# Shaping a minibinder for a bacterial nucleotidyl transferase domain protein

The target is a bacterial protein containing a polymerase nucleotidyl transferase domain.

Target sequence: MATISEVVRKCKAALEIYYGSQFKGLILYGSVARNQADSMSDIDLLVLLSKPFDYFSELRQVIDVLYPIQLESEQLISAKPVPPDEFESGSIQLYRNAKREGILV

Starting binder, a helical minibinder of 87 residues: MSEVARLVQRLIESNSEREKVEIMEELYRLVGNNRDLFEEFHEIVLNLSDEDAERLKAVAHQLKKYAGTNRKVGKVFVYIVVAASSR

Folding the sequences together gives this model.
């Protein structure tokens, strides 16, 4: 079974291939980033994508891109797209938490 | 109550694994290719009580074993997890 680090690396590679220059980075946050994860913990990711995109259309597309990797992972992969400017501004608590604790992959 | 909301409630309340799989497949039929119904599903999960959200996550985890052979169940499983993590 793939390690969490290996799963995250595969996610980054798949997103880079699919999104090309629109892909601006991948942020790992949550219990894995805090080094507090157990075998039941989700792998929480923010996918930095340049605008324009429709959030719900792109959320489904990110899920589709990562789905083969999800099938190989014991942990659930929770990945959400966010524009870099909204992430940097910390417009919601999730982004502020990820800025504080997150790891740029 | 919308059809999506009714299916989510039935999924939480069901005592039958077979019924849960059938509900997951129907959810996929509604939301898998319809951006507006997908948004509605996401918002329904966001607005669940903490108790119901935990119940829904537990159902999704129970059904993960079907994801390798049933893509509809697998996709909705991910939709649930992503929505629950957005609460």
């Amino acid at each position: 079974m793939a390690t969490i680090s290996e799963v995250v690396r595969k996610c980054k590679a798949a997103l880079e291939i699919y999104y090309g220059s629109q892909f601006k980075g991948l942020i790992l946050y949550g219990s894995v980033a805090r080094n507090q994860a157990d075998s039941m913990s989700d792998i929480d990711l923010l996918v930095l994508l340049s605008k324009p995109f429709d959030y719900f259309s792109e959320l489904r597309q990110v899920i589709d891109v990562l789905y083969p990797i999800q099938l190989e992972s014991e942990q659930l992969i929770s990945a959400k797209p966010v524009p870099p400017d909204e992430f940097e501004s910390g417009s919601i608590q999730l982004y502020r938490n990820a800025k504080r604790e997150g790891i740029l992959v | 109550m919308s059809e999506v909301a009714r299916l989510v409630q039935r999924l939480i309340e069901s005592n039958s694994e077979r019924e849960k799989v059938e509900i997951m497949e129907e959810l996929y039929r509604l939301v898998g290719n319809n951006r507006d119904l997908f948004e509605e599903f996401h918002e329904i999960v966001l607005n669940l009580s903490d108790e119901d959200a935990e119940r829904l996550k537990a159902v999704a985890h129970q059904l993960k074993k079907y994801a390798g052979t049933n893509r509809k169940v697998g996709k909705v499983f991910v939709y649930i997890v992503v929505a629950a993590s957005s609460r």

The site centres on a target helix that presents hydrophobic F56, L59, I63 and Y67 alongside charged R60 and D64. Nearby, a target strand runs from L76 to K80. All structures and binding outcomes here are computed, not measured. Each trial mutates the incumbent, meaning the best design so far, and is compared with it.

## Trial 1: E39Q

Binder E39, in helix 3, rests against target F56. How would binding shift with E39Q? It is predicted not to shift, so the starting design remains the incumbent. Glutamine meets the same ring, which suggests that this contact needs no negative charge.

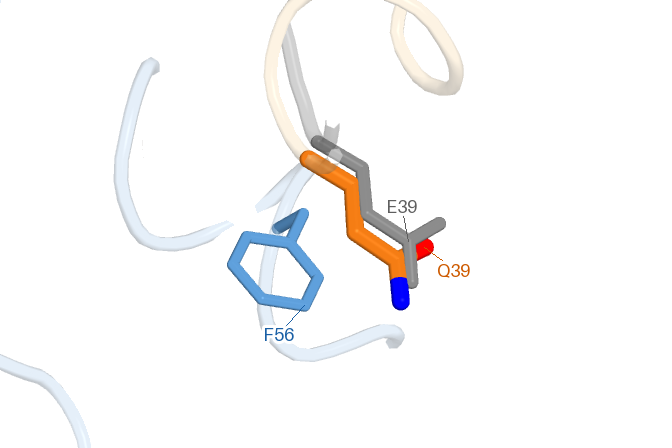
E39Q beside target F56, with the old side chain gray, the new one orange and the target blue. Dashes in these pictures mark polar contacts in a single prediction; only those that persist from model to model count as bonds in the text.

## Trial 2: V82A

Binder V82, in helix 5, nestles against target L59, I63 and K80. Does V82A undermine what the incumbent does well? Yes, predicted binding suffers, and valine stays. Alanine only grazes target I63, and binder K64 loses its packing against target L76. A lone methyl group is probably too small to fill this largely hydrophobic spot.

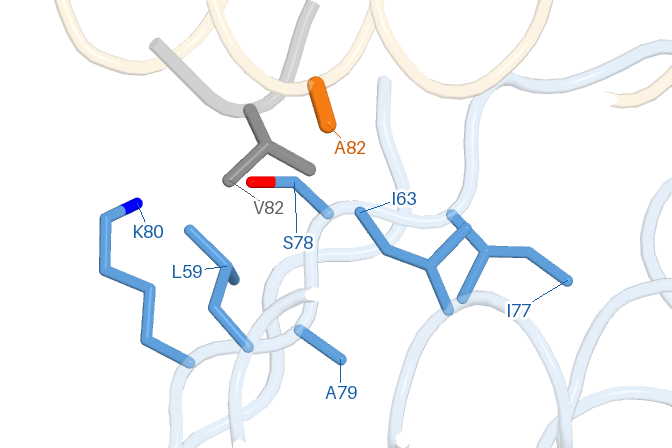
V82A with target L59, I63 and I77 through K80.

## Trial 3: V82W

V82W puts a large aromatic side chain where that valine meets target L59, I63 and K80. How should this variant rank against the incumbent? Below it in predicted binding, so valine stays again.

Tryptophan reaches target L59, I63, S78 and A79 and hydrogen-bonds to the A79 backbone. However, binder S85 loses its hydrogen bond to target K80, and binder K64 lets go of target E74 and L76. The bulk may push other contacts apart. Together with alanine, this points to a space of about valine's size.

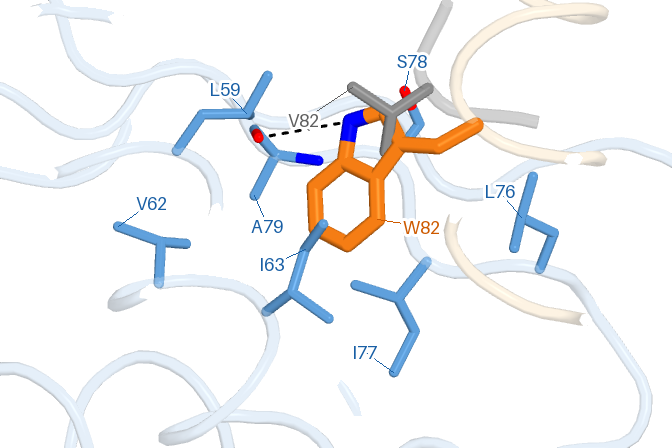
V82W with target L59, V62, I63 and L76 through A79.

## Trial 4: G32D

Binder G32, in helix 2, hydrogen-bonds through its backbone to target R60. Would G32D be worth keeping? Not especially; modelled binding barely changes, and glycine stays. Aspartate preserves the backbone bond but forms no salt bridge with the arginine, which may be why the charge adds nothing. Binder K64 also slips off target L76.

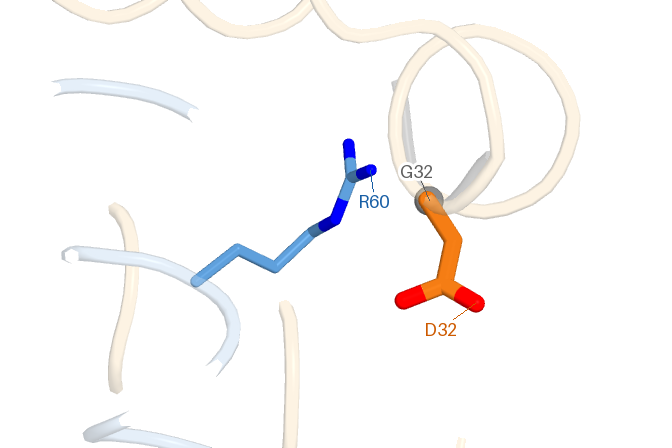
G32D beside target R60.

## Trial 5: V31D

Binder V31, also in helix 2, only brushes target R60. Does V31D weaken binding? Yes, the predicted loss is large, and the mutation is dropped.

Aspartate forms a salt bridge with target R60, and binder K57 gains another with target D42. Meanwhile, binder R35 loses both its bridge to target D54 and its contact with target F56. A charge in place of a hydrophobic residue may disturb how the binder's helices sit together, at a cost the new bridges cannot repay.

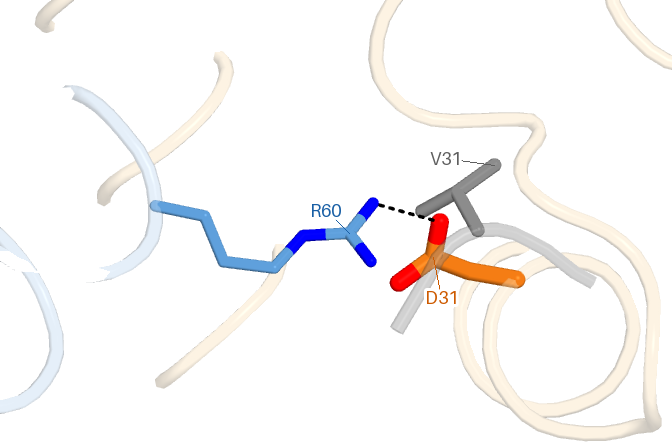
V31D beside target R60.

## Trial 6: Y79F

Binder Y79, in helix 5, lies against target R60 and I63. Does Y79F cost us anything? No, binding is expected to hold, though without a gain tyrosine stays. Phenylalanine keeps only the I63 contact, so the hydroxyl and the packing against R60 seem dispensable here.

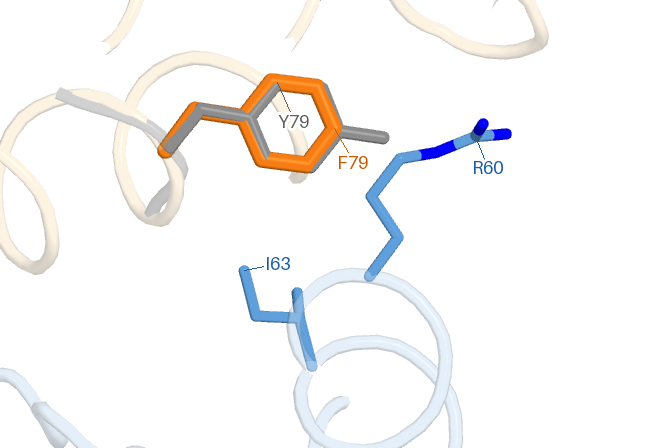
Y79F with target R60 and I63.

## Trial 7: H42W

Binder H42, in helix 3, touches target F56. How would binding shift with H42W? It is predicted to strengthen, and this variant becomes the incumbent.

Tryptophan spans target F56, L59 and I63, and its broader ring probably buries more of this hydrophobic patch. Elsewhere, binder R35 settles against target D54, while binder K75 and Y79 gain contacts with target D64. Binder K64 and F77 come away from target L76, and K64 loses its bond to the target E74 backbone.

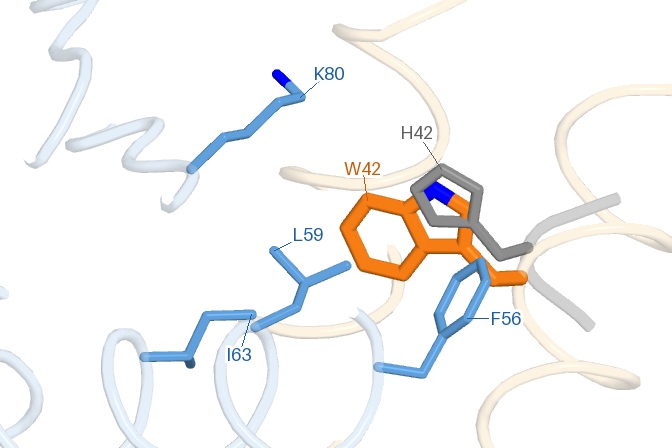
H42W with target F56, L59, I63 and K80.

## Trial 8: E39Q/R71P

Binder E39 rests on target F56, while binder R71, in helix 5, skims target Y67. Does E39Q/R71P undermine the incumbent's strengths? No, it is predicted to build on them, and both mutations are carried forward.

The new residues touch the target much as the old ones do, and binder V31 loses a backbone hydrogen bond to target R60, so contacts do not explain the gain. Proline might steady the start of its helix. But R71P is never tested alone, and the neutral result for E39Q predates W42, so credit stays with the pair.

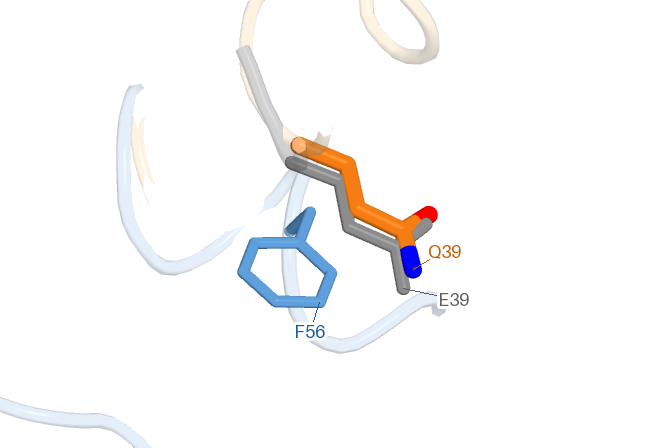
E39Q beside target F56.

## Trial 9: F77A

Binder F77, in helix 5, now has no lasting contact with the target. How should F77A rank against the incumbent? Above it in predicted binding, so alanine joins the design.

A77 fits against target L76, binder H61 gains contact with target M40 and a hydrogen bond to target D42, and binder W42 trades target I63 for Y55. Binder K75 and V78 lose packing against target D64 and Y67, respectively. Removing a bulky ring plausibly lets helices 4 and 5 settle better against the target.

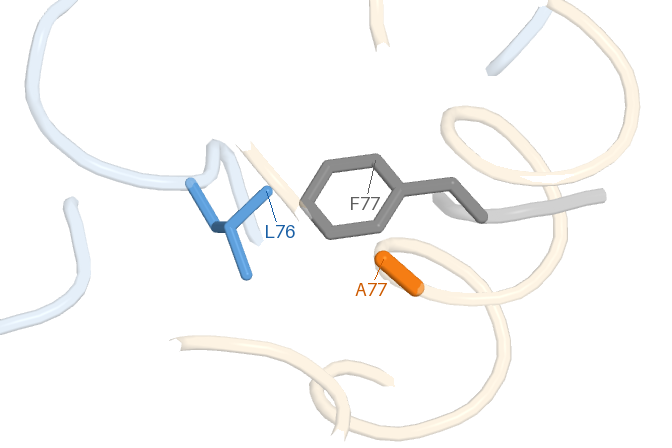
F77A beside target L76.

## Trial 10: K64H/Y79K

Binder K64, in helix 4, hydrogen-bonds to the target backbone at S39 and E74 and leans on target L76. Binder Y79 meets target R60 and I63. Would K64H/Y79K be worth keeping? Not especially; computed binding hardly moves, and the incumbent stands.

Histidine touches target Q70 and L76 and bonds to the S73 backbone, while lysine retains only target I63. Binder A77 loses target L76. Gains and losses may cancel, although the two mutations cannot be judged separately.

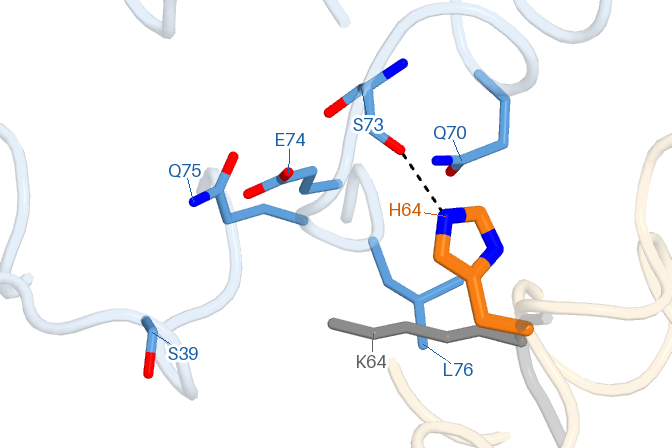
K64H with target S39, Q70 and S73 through L76.

## Trial 11: H61R

Binder H61, in helix 4, contacts target M40 and L76 and hydrogen-bonds to target D42. Does H61R weaken binding? No, predicted binding looks unaffected, and histidine stays. Arginine lies along target M40 and bonds to its backbone, perhaps making up for the lost D42 and L76 contacts. Binder A77 also leaves target L76.

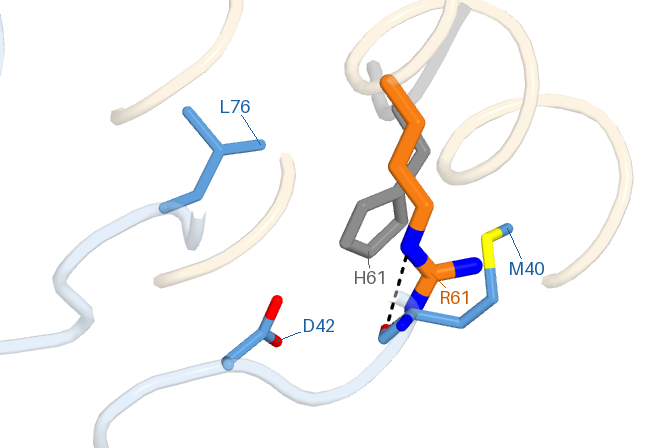
H61R with target M40, D42 and L76.

## Trial 12: N34E/F38M

Binder N34, in a loop, grazes target R60, and binder F38, in helix 3, presses on target F56, L59 and R60. Does N34E/F38M cost us anything? No, modelled binding holds, but neither mutation is adopted.

Glutamate remains at the fringe of target R60, and methionine keeps F56 and R60 but not L59. Binder R35 loses packing against target D54 and S57. A flexible hydrophobic chain may do much of the ring's job, at least in this pairing.

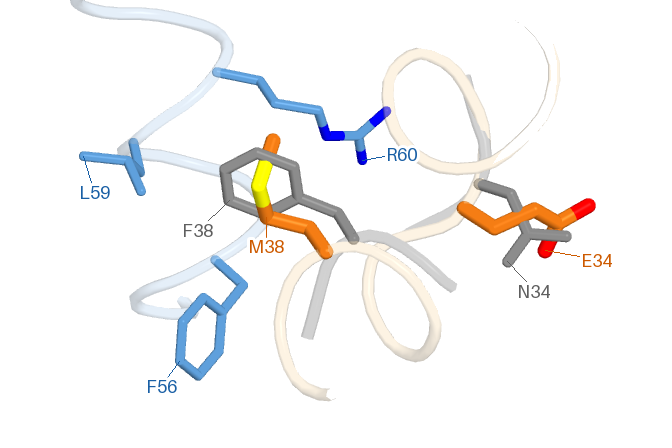
N34E/F38M with target F56, L59 and R60.

## Trial 13: N34D

Binder N34 makes only that glancing contact with target R60. How would binding shift with N34D? It is not expected to shift, and asparagine stays. Like glutamate, aspartate scarcely engages the arginine, suggesting that this loop position is poorly placed for a salt bridge.

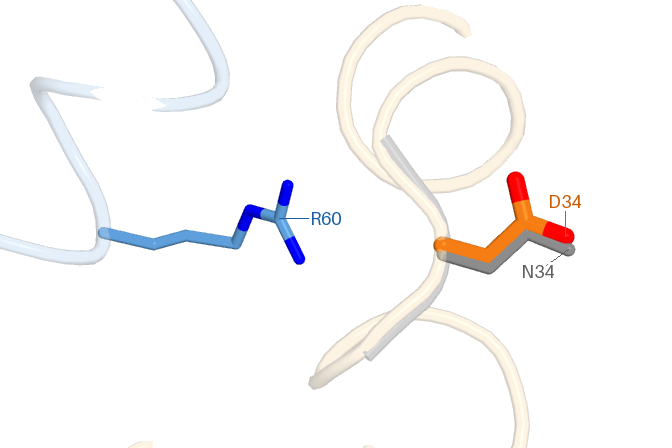
N34D beside target R60.

## Trial 14: A67V

Binder A67, in helix 4, makes a backbone hydrogen bond to target Y67. Does A67V undermine the incumbent's interface? No, it keeps pace in predicted binding, and alanine stays. Valine retains the bond and adds packing against target Y67, Q70 and L71. Binder A77 loses target L76, which may offset the added contact.

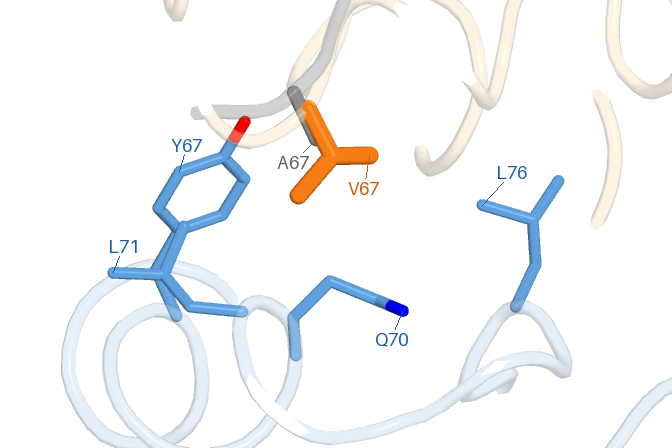
A67V with target Y67, Q70, L71 and L76.

## Trial 15: V31I/A60I

Binder V31 brushes target R60, and binder A60, in helix 4, just reaches target L76. How should V31I/A60I rank against the incumbent? Below it in computed binding, so both are dropped.

Binder I31 makes a backbone hydrogen bond to target R60, but I60 finds no stable partner on the target. Binder H61 and V81 lose contacts with target D42, and binder A77 loses target L76. Added bulk may shift helices 4 and 5, though this trial cannot assign blame to either mutation.

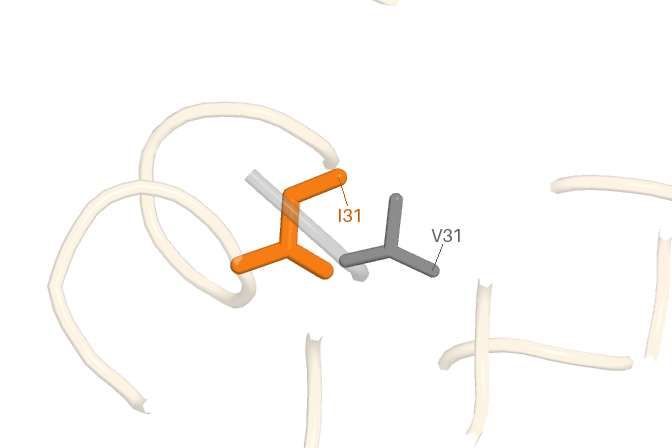
V31I, with no target residue close enough to be drawn.

## Trial 16: V31L

V31L lengthens the binder valine at the edge of target R60. Would it be worth keeping? Not especially; predicted binding barely changes, and valine stays. Leucine makes a backbone hydrogen bond to that arginine. Its tolerance, in contrast to aspartate, suggests a preference for hydrophobic residues here. It also casts suspicion on A60I in the previous trial, although isoleucine branches differently and is not cleared.

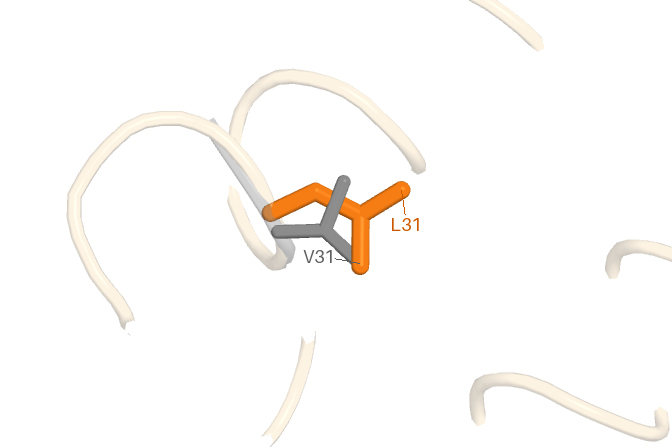
V31L, with no target residue near enough to be drawn.

## The resulting design

The best design carries E39Q/H42W/R71P/F77A and ranks far above the start in predicted binding. Its interface is modelled with confidence.

Final sequence: MSEVARLVQRLIESNSEREKVEIMEELYRLVGNNRDLFQEFWEIVLNLSDEDAERLKAVAHQLKKYAGTNPKVGKVAVYIVVAASSR

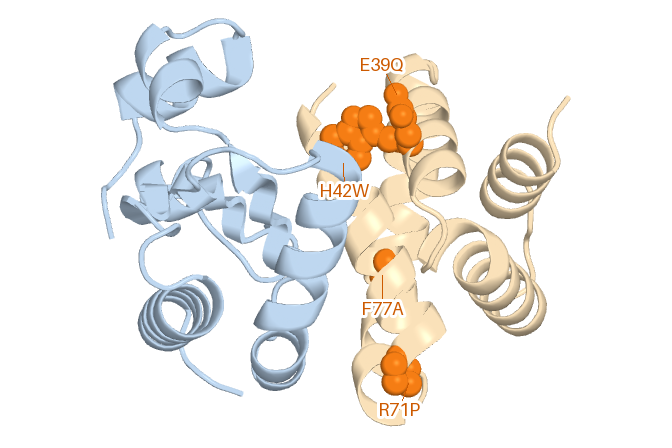
The whole final complex, with the target pale blue, the binder pale orange and side chains that differ from the start as orange spheres.

## What this target wants from a binder

The predictions favor hydrophobic cover for the target helix. Binder W42 and F38 share target F56 and L59, with tryptophan preferred over histidine at 42, while binder V78 and Y79 cover target I63. Along the target strand, modest size is favored: alanine over phenylalanine at binder position 77, which joins V81 against target L76, and valine at binder position 82.

Polar contacts surround this core. Binder R35 and K75 form salt bridges with target D54 and D64, and binder S85 hydrogen-bonds to target S78 and K80, though no trial mutates these positions. Binder positions 61 and 64 supply further hydrogen bonds and appear to accept other polar side chains.

The predictions argue against aspartate at binder position 31, alanine or tryptophan at 82, and the V31I/A60I pair. They show no benefit from adding acidic residues near target R60. Overall, they favor side chains sized to their space, with each new contact weighed against those it displaces.